Scientist: Which surface does this nanobody cover on its target, a phage tail assembly protein from Acetobacter orientalis?

The target sequence is: MNSEATVADDLPPTLTIELDPPIEVKGGATYSELNLSEPLSGQVLNAEKHLKGNFGAAELRLYALTLVSQNSGVPMNVLRDYCPIGTLNRAANYLQRFIEAGQGTGAS

The starting binder is: QVQLQESGGGLVQAGGSLRLSCAASGQRHEYIAIGWFRQAPGKEREFVALIVERRSRLYYADSVQGRFTISRDNAETTVYLQMNSLKPEDTAVYYCAAAVVHNKFYGGLKSYWGQGTQVTVSS

Computed backbone of the complex, before any changes:
Amino acid sequence: MNSEATVADDLPPTLTIELDPPIEVKGGATYSELNLSEPLSGQVLNAEKHLKGNFGAAELRLYALTLVSQNSGVPMNVLRDYCPIGTLNRAANYLQRFIEAGQGTGAS
Amino acid sequence: QVQLQESGGGLVQAGGSLRLSCAASGQRHEYIAIGWFRQAPGKEREFVALIVERRSRLYYADSVQGRFTISRDNAETTVYLQMNSLKPEDTAVYYCAAAVVHNKFYGGLKSYWGQGTQVTVSS
């Protein structure tokens, strides 16, 4: 029982980020939070497609939006049009930690 | 801060080969992806090849598929672009770029770019 976890133990299995104020979509839903968990491999693959265009700020933004939208269930247009950039970055950074924690498994 | 340094460019005849190298240095970061882009005179910069660190997936622009190969060494700090069957249309400045996670709470993904290396393919 000595396969103790490392810094990766600081990665909670889920994260809820509050949207304050809540996002109220005209004629639609209200979103008060982002509920995040470990990304599915398909979610990661879909986000990666944006990196094939250019490594500019827009492509990195689309990578983050796609990853967070698919993981949280919040529609892409809602995140793009209403989610504060700092909140989006926090969400994306959390999800990326799972991807980084598995780094190297398929590289050898 | 990440610094990228390209090497291996030069002049080559059509049908020839070149191998570009991209050495990454600076603070250690987890890389999302490292890739090659190119810019010919009077044109916009375009994607050439990409290696995604997670699962080592490789992507290529259609124009170079089957002729170019992106790879990395086992020491992990250098990414290569092997360019075979070169055509005059491949003439461009080739840039190495990396996408990384830059900070913890309010940052996001950032890209870093090398200075570029000239590739000239004569007919």

Colleague: It covers a mostly helical surface and a loop carrying target Phe55, around which binder Phe37, Leu50, Ala97, Ala99 and Trp113 gather. Numbering is sequential along each chain, with no antibody scheme. Nothing here is measured; structures and outcomes alike are computed predictions.

Scientist: Is the design with Glu30Arg, Arg54Ala, Asn103Ser and Lys104Asp predicted to improve on the start?

Colleague: Yes, it is a predicted improvement and becomes the current lead, with all four edits. In CDR1, binder Glu30 lies against target Glu100, acid beside acid. Arg30 makes that a salt bridge and hydrogen-bonds to target Asn93, though it also approaches the positive target Arg97. The other three positions lose their contacts with target Ile99 or Asn93. Better charge pairing plausibly outweighs those losses, but this design cannot assign credit.

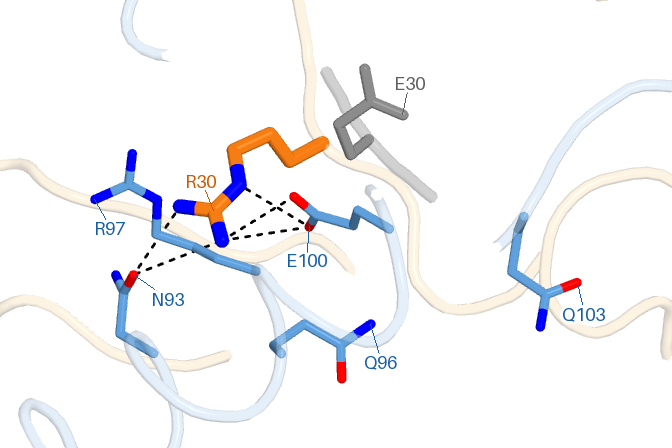
Glu30Arg is shown with the old side chain gray, the new one orange, and target residues including Asn93, Arg97 and Glu100 blue. Here and below, any dashes link polar atoms that lie close in one sampled model; the text follows the consensus of the predictions, so the two can differ.

Scientist: How does a design with Leu50Asn and Gly107Arg bind compared with the current lead?

Colleague: It is predicted to bind more weakly. Binder Leu50, in CDR2, rests against target Leu51 and Phe55. Asn50 keeps the latter contact but trades the former for hydrogen bonds to the backbone of target Leu51 and Gly53. Binder Arg107, like the glycine, only grazes target Asn89. Other contacts shift, with binder Tyr59 losing its bond to target Glu48 and binder Trp113 leaving target Phe55. A polar group may suit this greasy patch poorly, though either edit could be responsible.

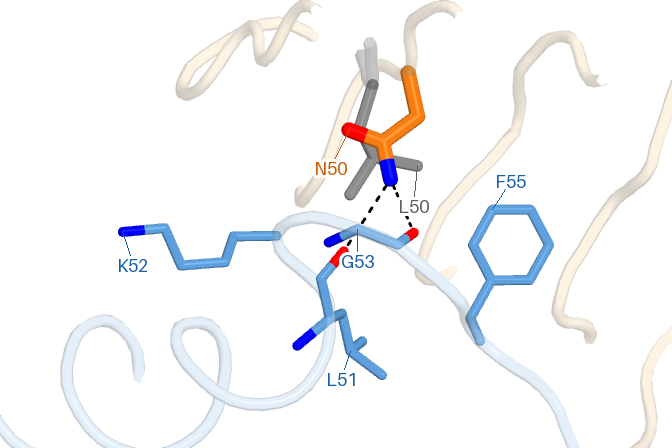
Leu50Asn is shown with target Leu51, Lys52, Gly53 and Phe55.

Scientist: Do Arg30Gln and Glu53Leu make a tighter or a looser binder?

Colleague: Looser, by prediction. Neutral Gln30 loses the salt bridge to target Glu100 and the hydrogen bond to target Asn93. In CDR2, binder Glu53 lies against target Ile99, whereas Leu53 merely brushes target Gln103. Both edits give up contacts, so both may contribute.

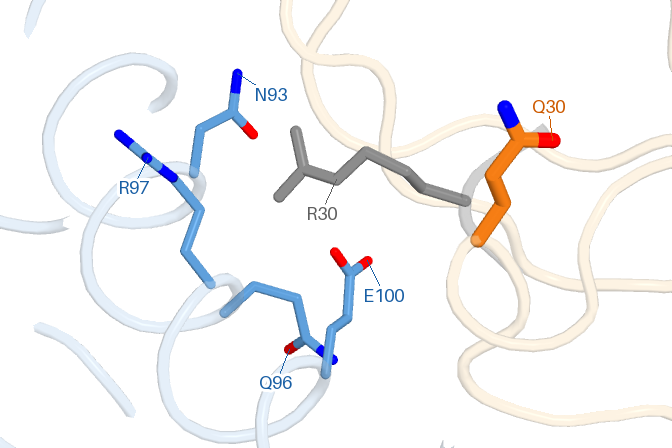
Arg30Gln is shown with target Asn93, Gln96, Arg97 and Glu100.

Scientist: Should Ala33Leu be avoided?

Colleague: Yes, predicted binding drops sharply. In the current lead, the methyl group of this CDR1 alanine meets target Phe55. With leucine, no reliable binding arrangement emerges, so there are no new contacts to read. I infer that the space suits a small side chain.

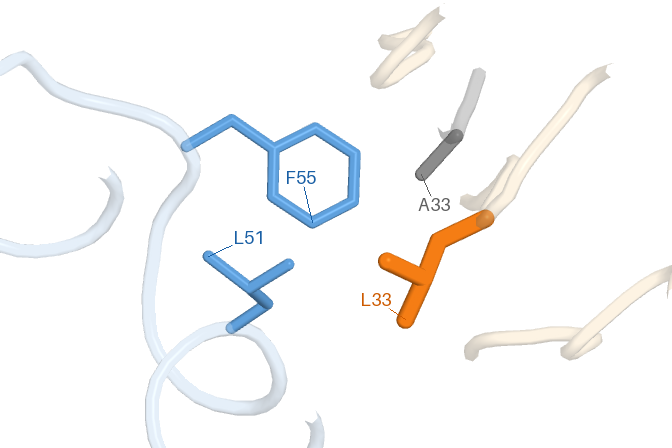
Ala33Leu is shown with target Leu51 and Phe55.

Scientist: Does combining Arg57Glu, Ala99Leu, Tyr106Arg and Gly108Glu improve binding?

Colleague: No, it is a large predicted regression, and the binder cannot be placed with confidence. In the current lead, binder Arg57 in CDR2 forms a salt bridge with target Glu48, and binder Ala99 in CDR3 touches target Phe55. Binder residues 106 and 108 only skim target Asn89. Charge repulsion at 57 and crowding at 99 are reasonable suspects, but neither is isolated.

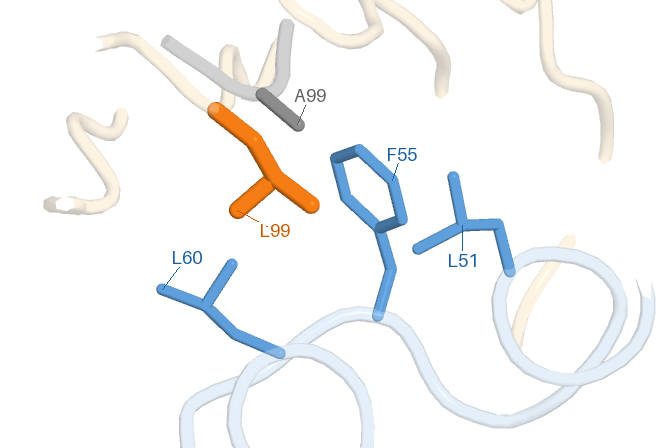
Ala99Leu is shown with target Leu51, Phe55 and Leu60.

Scientist: If Arg30Gln alone goes into the binder, is the complex more or less stable?

Colleague: Less stable, as modelled. Gln30 scarcely reaches target Glu100, and arginine's contacts with target Asn93 and Arg97 disappear. This edit is therefore costly even without Glu53Leu, probably because glutamine is shorter and has no charge to pair with the acid.

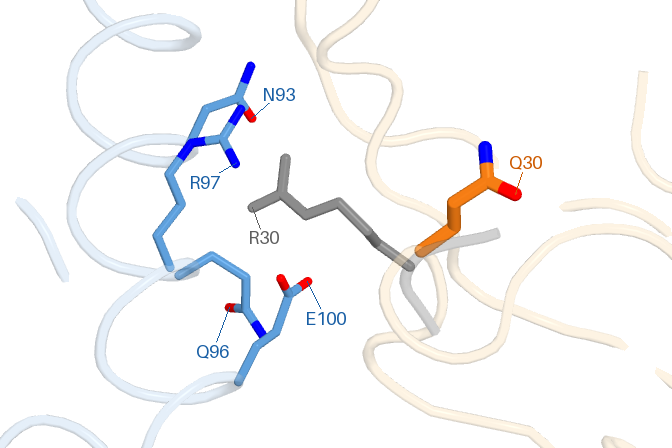
Arg30Gln is shown beside target Asn93, Gln96, Arg97 and Glu100.

Scientist: Is the design with Ile32Leu, Arg57Glu, Ala99Tyr and Ser103Lys expected to improve on the current lead?

Colleague: No, it is predicted to be a long step backward, with no trustworthy arrangement of the complex. Before the edits, binder Ile32 in CDR1 sits against target Tyr63 and Gln96, while binder Ser103 has no lasting contact. Again an acid replaces the partner of target Glu48, and a bulky residue replaces an alanine beside target Phe55. Those two changes remain suspects, but they are still entangled with each other and the rest.

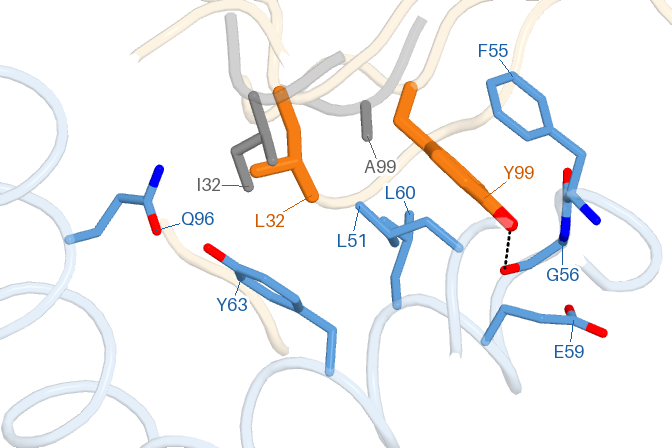
Ala99Tyr and Ile32Leu are shown with target residues including Phe55, Leu60, Tyr63 and Gln96.

Scientist: Describe how the Tyr106Leu design binds compared with the current lead.

Colleague: It is predicted to bind about equally well, so the current lead keeps tyrosine. Either residue at this CDR3 position makes only glancing contact with target Asn89, which suggests that the ring contributes little in this arrangement.

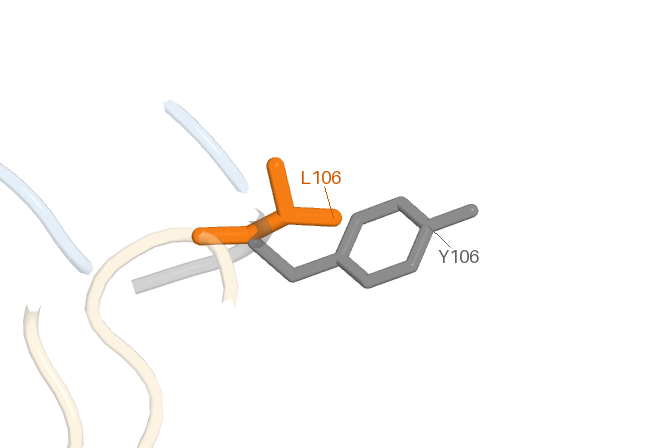
Tyr106Leu is shown with no target residue close enough to be drawn.

Scientist: With Arg55Leu and Val101Leu, is the binder tighter or looser?

Colleague: Looser, in the prediction. Binder position 55, in CDR2, has no steady contact either way. In CDR3, Leu101 lies against target Asn93 and Gln96 just as valine does. Elsewhere, binder Arg30 loses its hydrogen bond to target Asn93, and binder Ala33 leaves target Phe55. The longer side chain at 101 might nudge CDR1, but a contribution from 55 cannot be excluded.

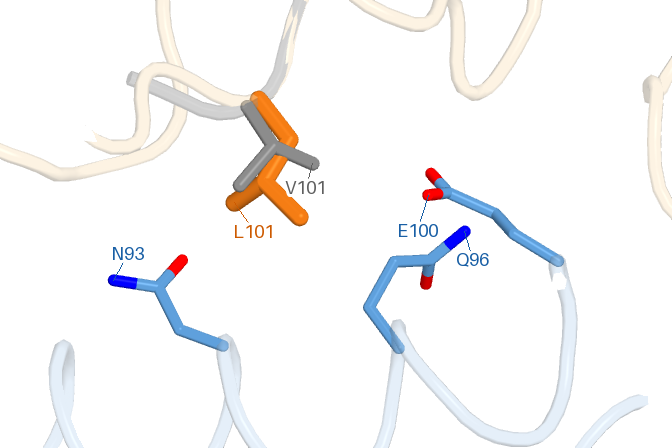
Val101Leu is shown with target Asn93, Gln96 and Glu100.

Scientist: Is Ala97Leu an edit to avoid?

Colleague: Yes, computed binding falls steeply. Binder Ala97, at the base of CDR3, is another small residue touching target Phe55, and the leucine design has no dependable placement. The alanine probably leaves room for the target's ring, which a larger side chain would take away.

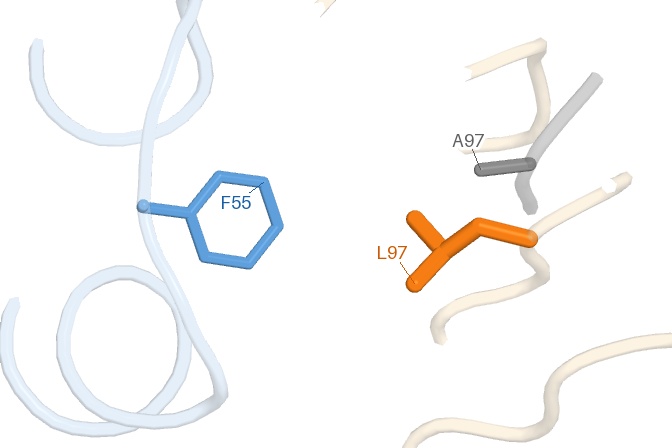
Ala97Leu is shown with target Phe55.

Scientist: Do Ile32Gly and Arg57Asn represent an improvement in binding?

Colleague: No, they give a large predicted regression and leave the binder's position uncertain. Glycine removes the side chain that meets target Tyr63 and Gln96, and may loosen CDR1. Asparagine cannot reproduce arginine's salt bridge with target Glu48 and has less reach toward target Leu45. Either loss could matter.

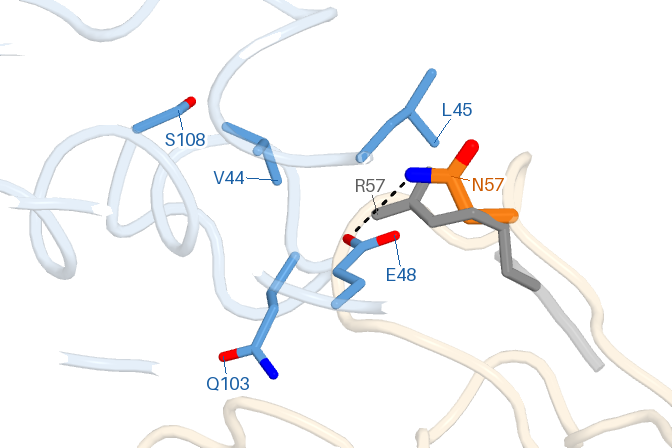
Arg57Asn is shown with target residues including Val44, Leu45 and Glu48.

Scientist: With Ala33Leu and Ser56Thr together, is the complex more or less stable?

Colleague: It is predicted to be far less stable. Binder Leu33 contacts target Leu51 instead of Phe55, binder Leu50 loses its own contact with target Leu51, and binder Arg30 loses its bond to target Asn93. In CDR2, Thr56 gives up serine's faint contact with the target's last two residues. Since Ala33Leu is very costly alone, it probably dominates here, perhaps by displacing its neighbours.

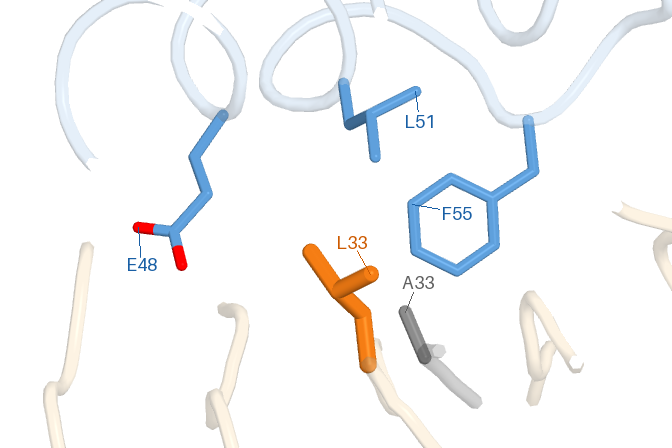
Ala33Leu is shown with target Glu48, Leu51 and Phe55.

Scientist: Is Leu50Val predicted to improve on the current lead?

Colleague: No, the prediction is a step backward. Val50 still meets target Phe55 but no longer reaches target Leu51, and a new contact between binder Phe47 and target Gly53 apparently does not compensate. The valine and asparagine designs both lose packing against target Leu51, suggesting that being hydrophobic is not enough without leucine's reach.

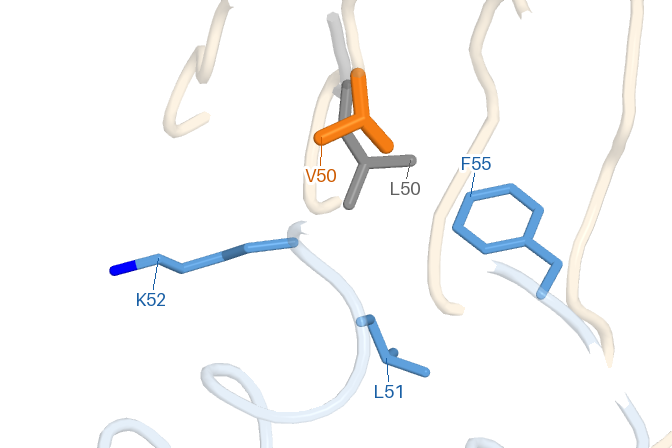
Leu50Val is shown with target Leu51, Lys52 and Phe55.

Scientist: How does the Arg30Lys design bind by comparison?

Colleague: More weakly than the current lead, as computed. Lys30 touches target Glu100 but makes neither the salt bridge nor the hydrogen bond to target Asn93. Positive charge alone seems insufficient. Arginine's longer reach and broad hydrogen-bonding tip may explain its advantage over both lysine and glutamine.

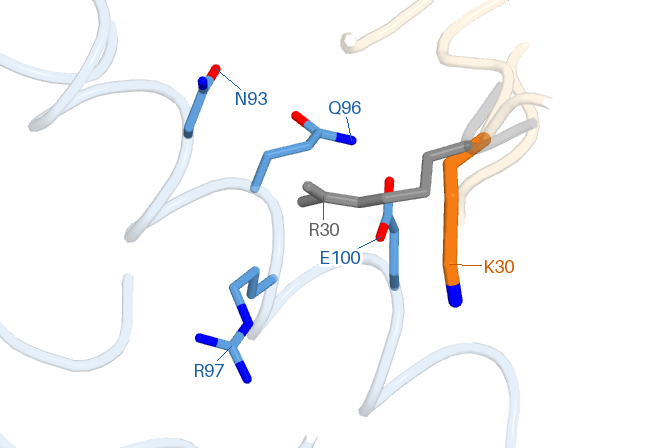
Arg30Lys is shown with target Asn93, Gln96, Arg97 and Glu100.

Scientist: Do Arg55Thr and Phe105Asp give a tighter or a looser binder?

Colleague: Tighter, by prediction, and both edits enter the current lead. Neither old residue has a steady target contact. Thr55 lightly touches target Glu48 and Gln103, while Asp105 in CDR3 forms a backbone-to-backbone hydrogen bond with target Arg90. Binder Ala54 now meets target Ile99, and binder Tyr106 gains contact with target Gly86 and a backbone hydrogen bond to target Asn89. The loops may be settling closer, though neither edit can be credited alone.

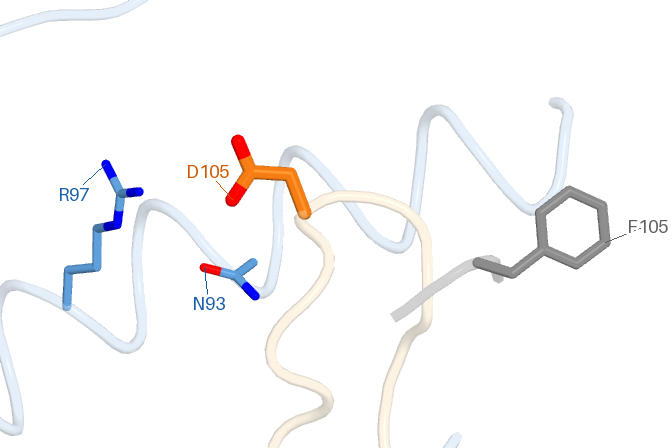
Phe105Asp is shown with target Asn93 and Arg97, with the old binder laid onto the new pose.

Scientist: Should Gly107Leu be avoided?

Colleague: No, it boosts predicted binding and joins the current lead. Binder Gly107 hardly touches target Asn89. Leu107 nestles among target Arg61, Ala64, Leu65, Ile85, Leu88 and Asn89, and its backbone hydrogen-bonds to that arginine. Filling this largely hydrophobic pocket between helices probably explains the gain; the earlier Arg107, in a different background, does not engage it. Binder Thr55 also gains a hydrogen bond to target Glu48, while binder Arg30 loses its bond to target Asn93 and binder Val101 leaves target Gln96.

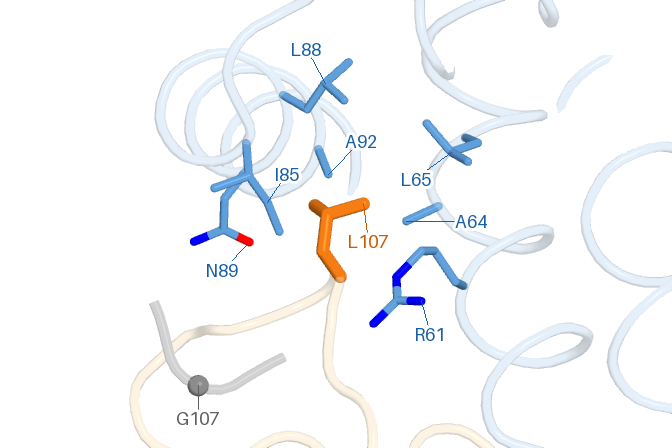
Gly107Leu is shown with target residues including Arg61, Leu65, Ile85 and Leu88, with the old binder laid onto the new pose.

Scientist: Which design is best overall?

Colleague: That one, which is predicted to bind far better than the start, with a confidently modelled interface. It carries Glu30Arg, Arg54Ala, Arg55Thr, Asn103Ser, Lys104Asp, Phe105Asp and Gly107Leu.

Its sequence is: QVQLQESGGGLVQAGGSLRLSCAASGQRHRYIAIGWFRQAPGKEREFVALIVEATSRLYYADSVQGRFTISRDNAETTVYLQMNSLKPEDTAVYYCAAAVVHSDDYLGLKSYWGQGTQVTVSS

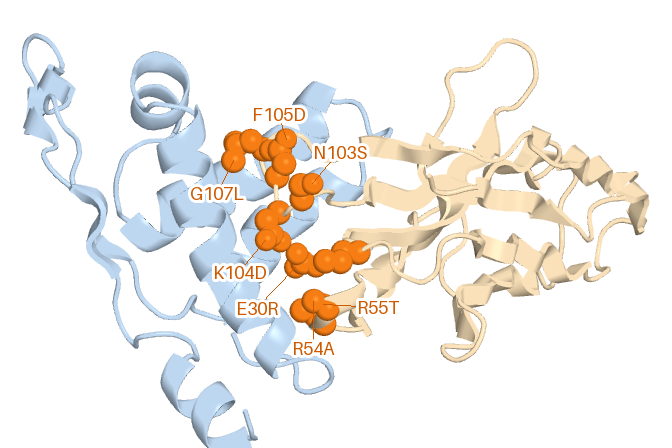
The whole final complex is shown with the target pale blue, the binder pale orange, and side chains that differ from the start as orange spheres.

Scientist: So what does this target want from a binder?

Colleague: The predictions favor a close-fitting cradle for target Phe55, with aromatic binder Phe37 and Trp113, small residues at binder positions 33, 97 and probably 99, and a leucine at 50 that also reaches target Leu51. They favor a second hydrophobic anchor, binder Leu107, between the target's helices.

Around these, they favor binder Arg30 paired with target Glu100. The best design also keeps binder Ile32 against target Leu51 and Tyr63, and surrounds target Glu48 with binder Thr55, Arg57 and Tyr59, although no single edit tests those roles. Binder Tyr106, earlier replaceable by leucine, now hydrogen-bonds to target Glu100, so it may no longer be so tolerant.

The predictions argue against adding bulk beside target Phe55, shortening binder Leu50, replacing binder Arg30 even with lysine and, less certainly, removing the positive charge at binder position 57.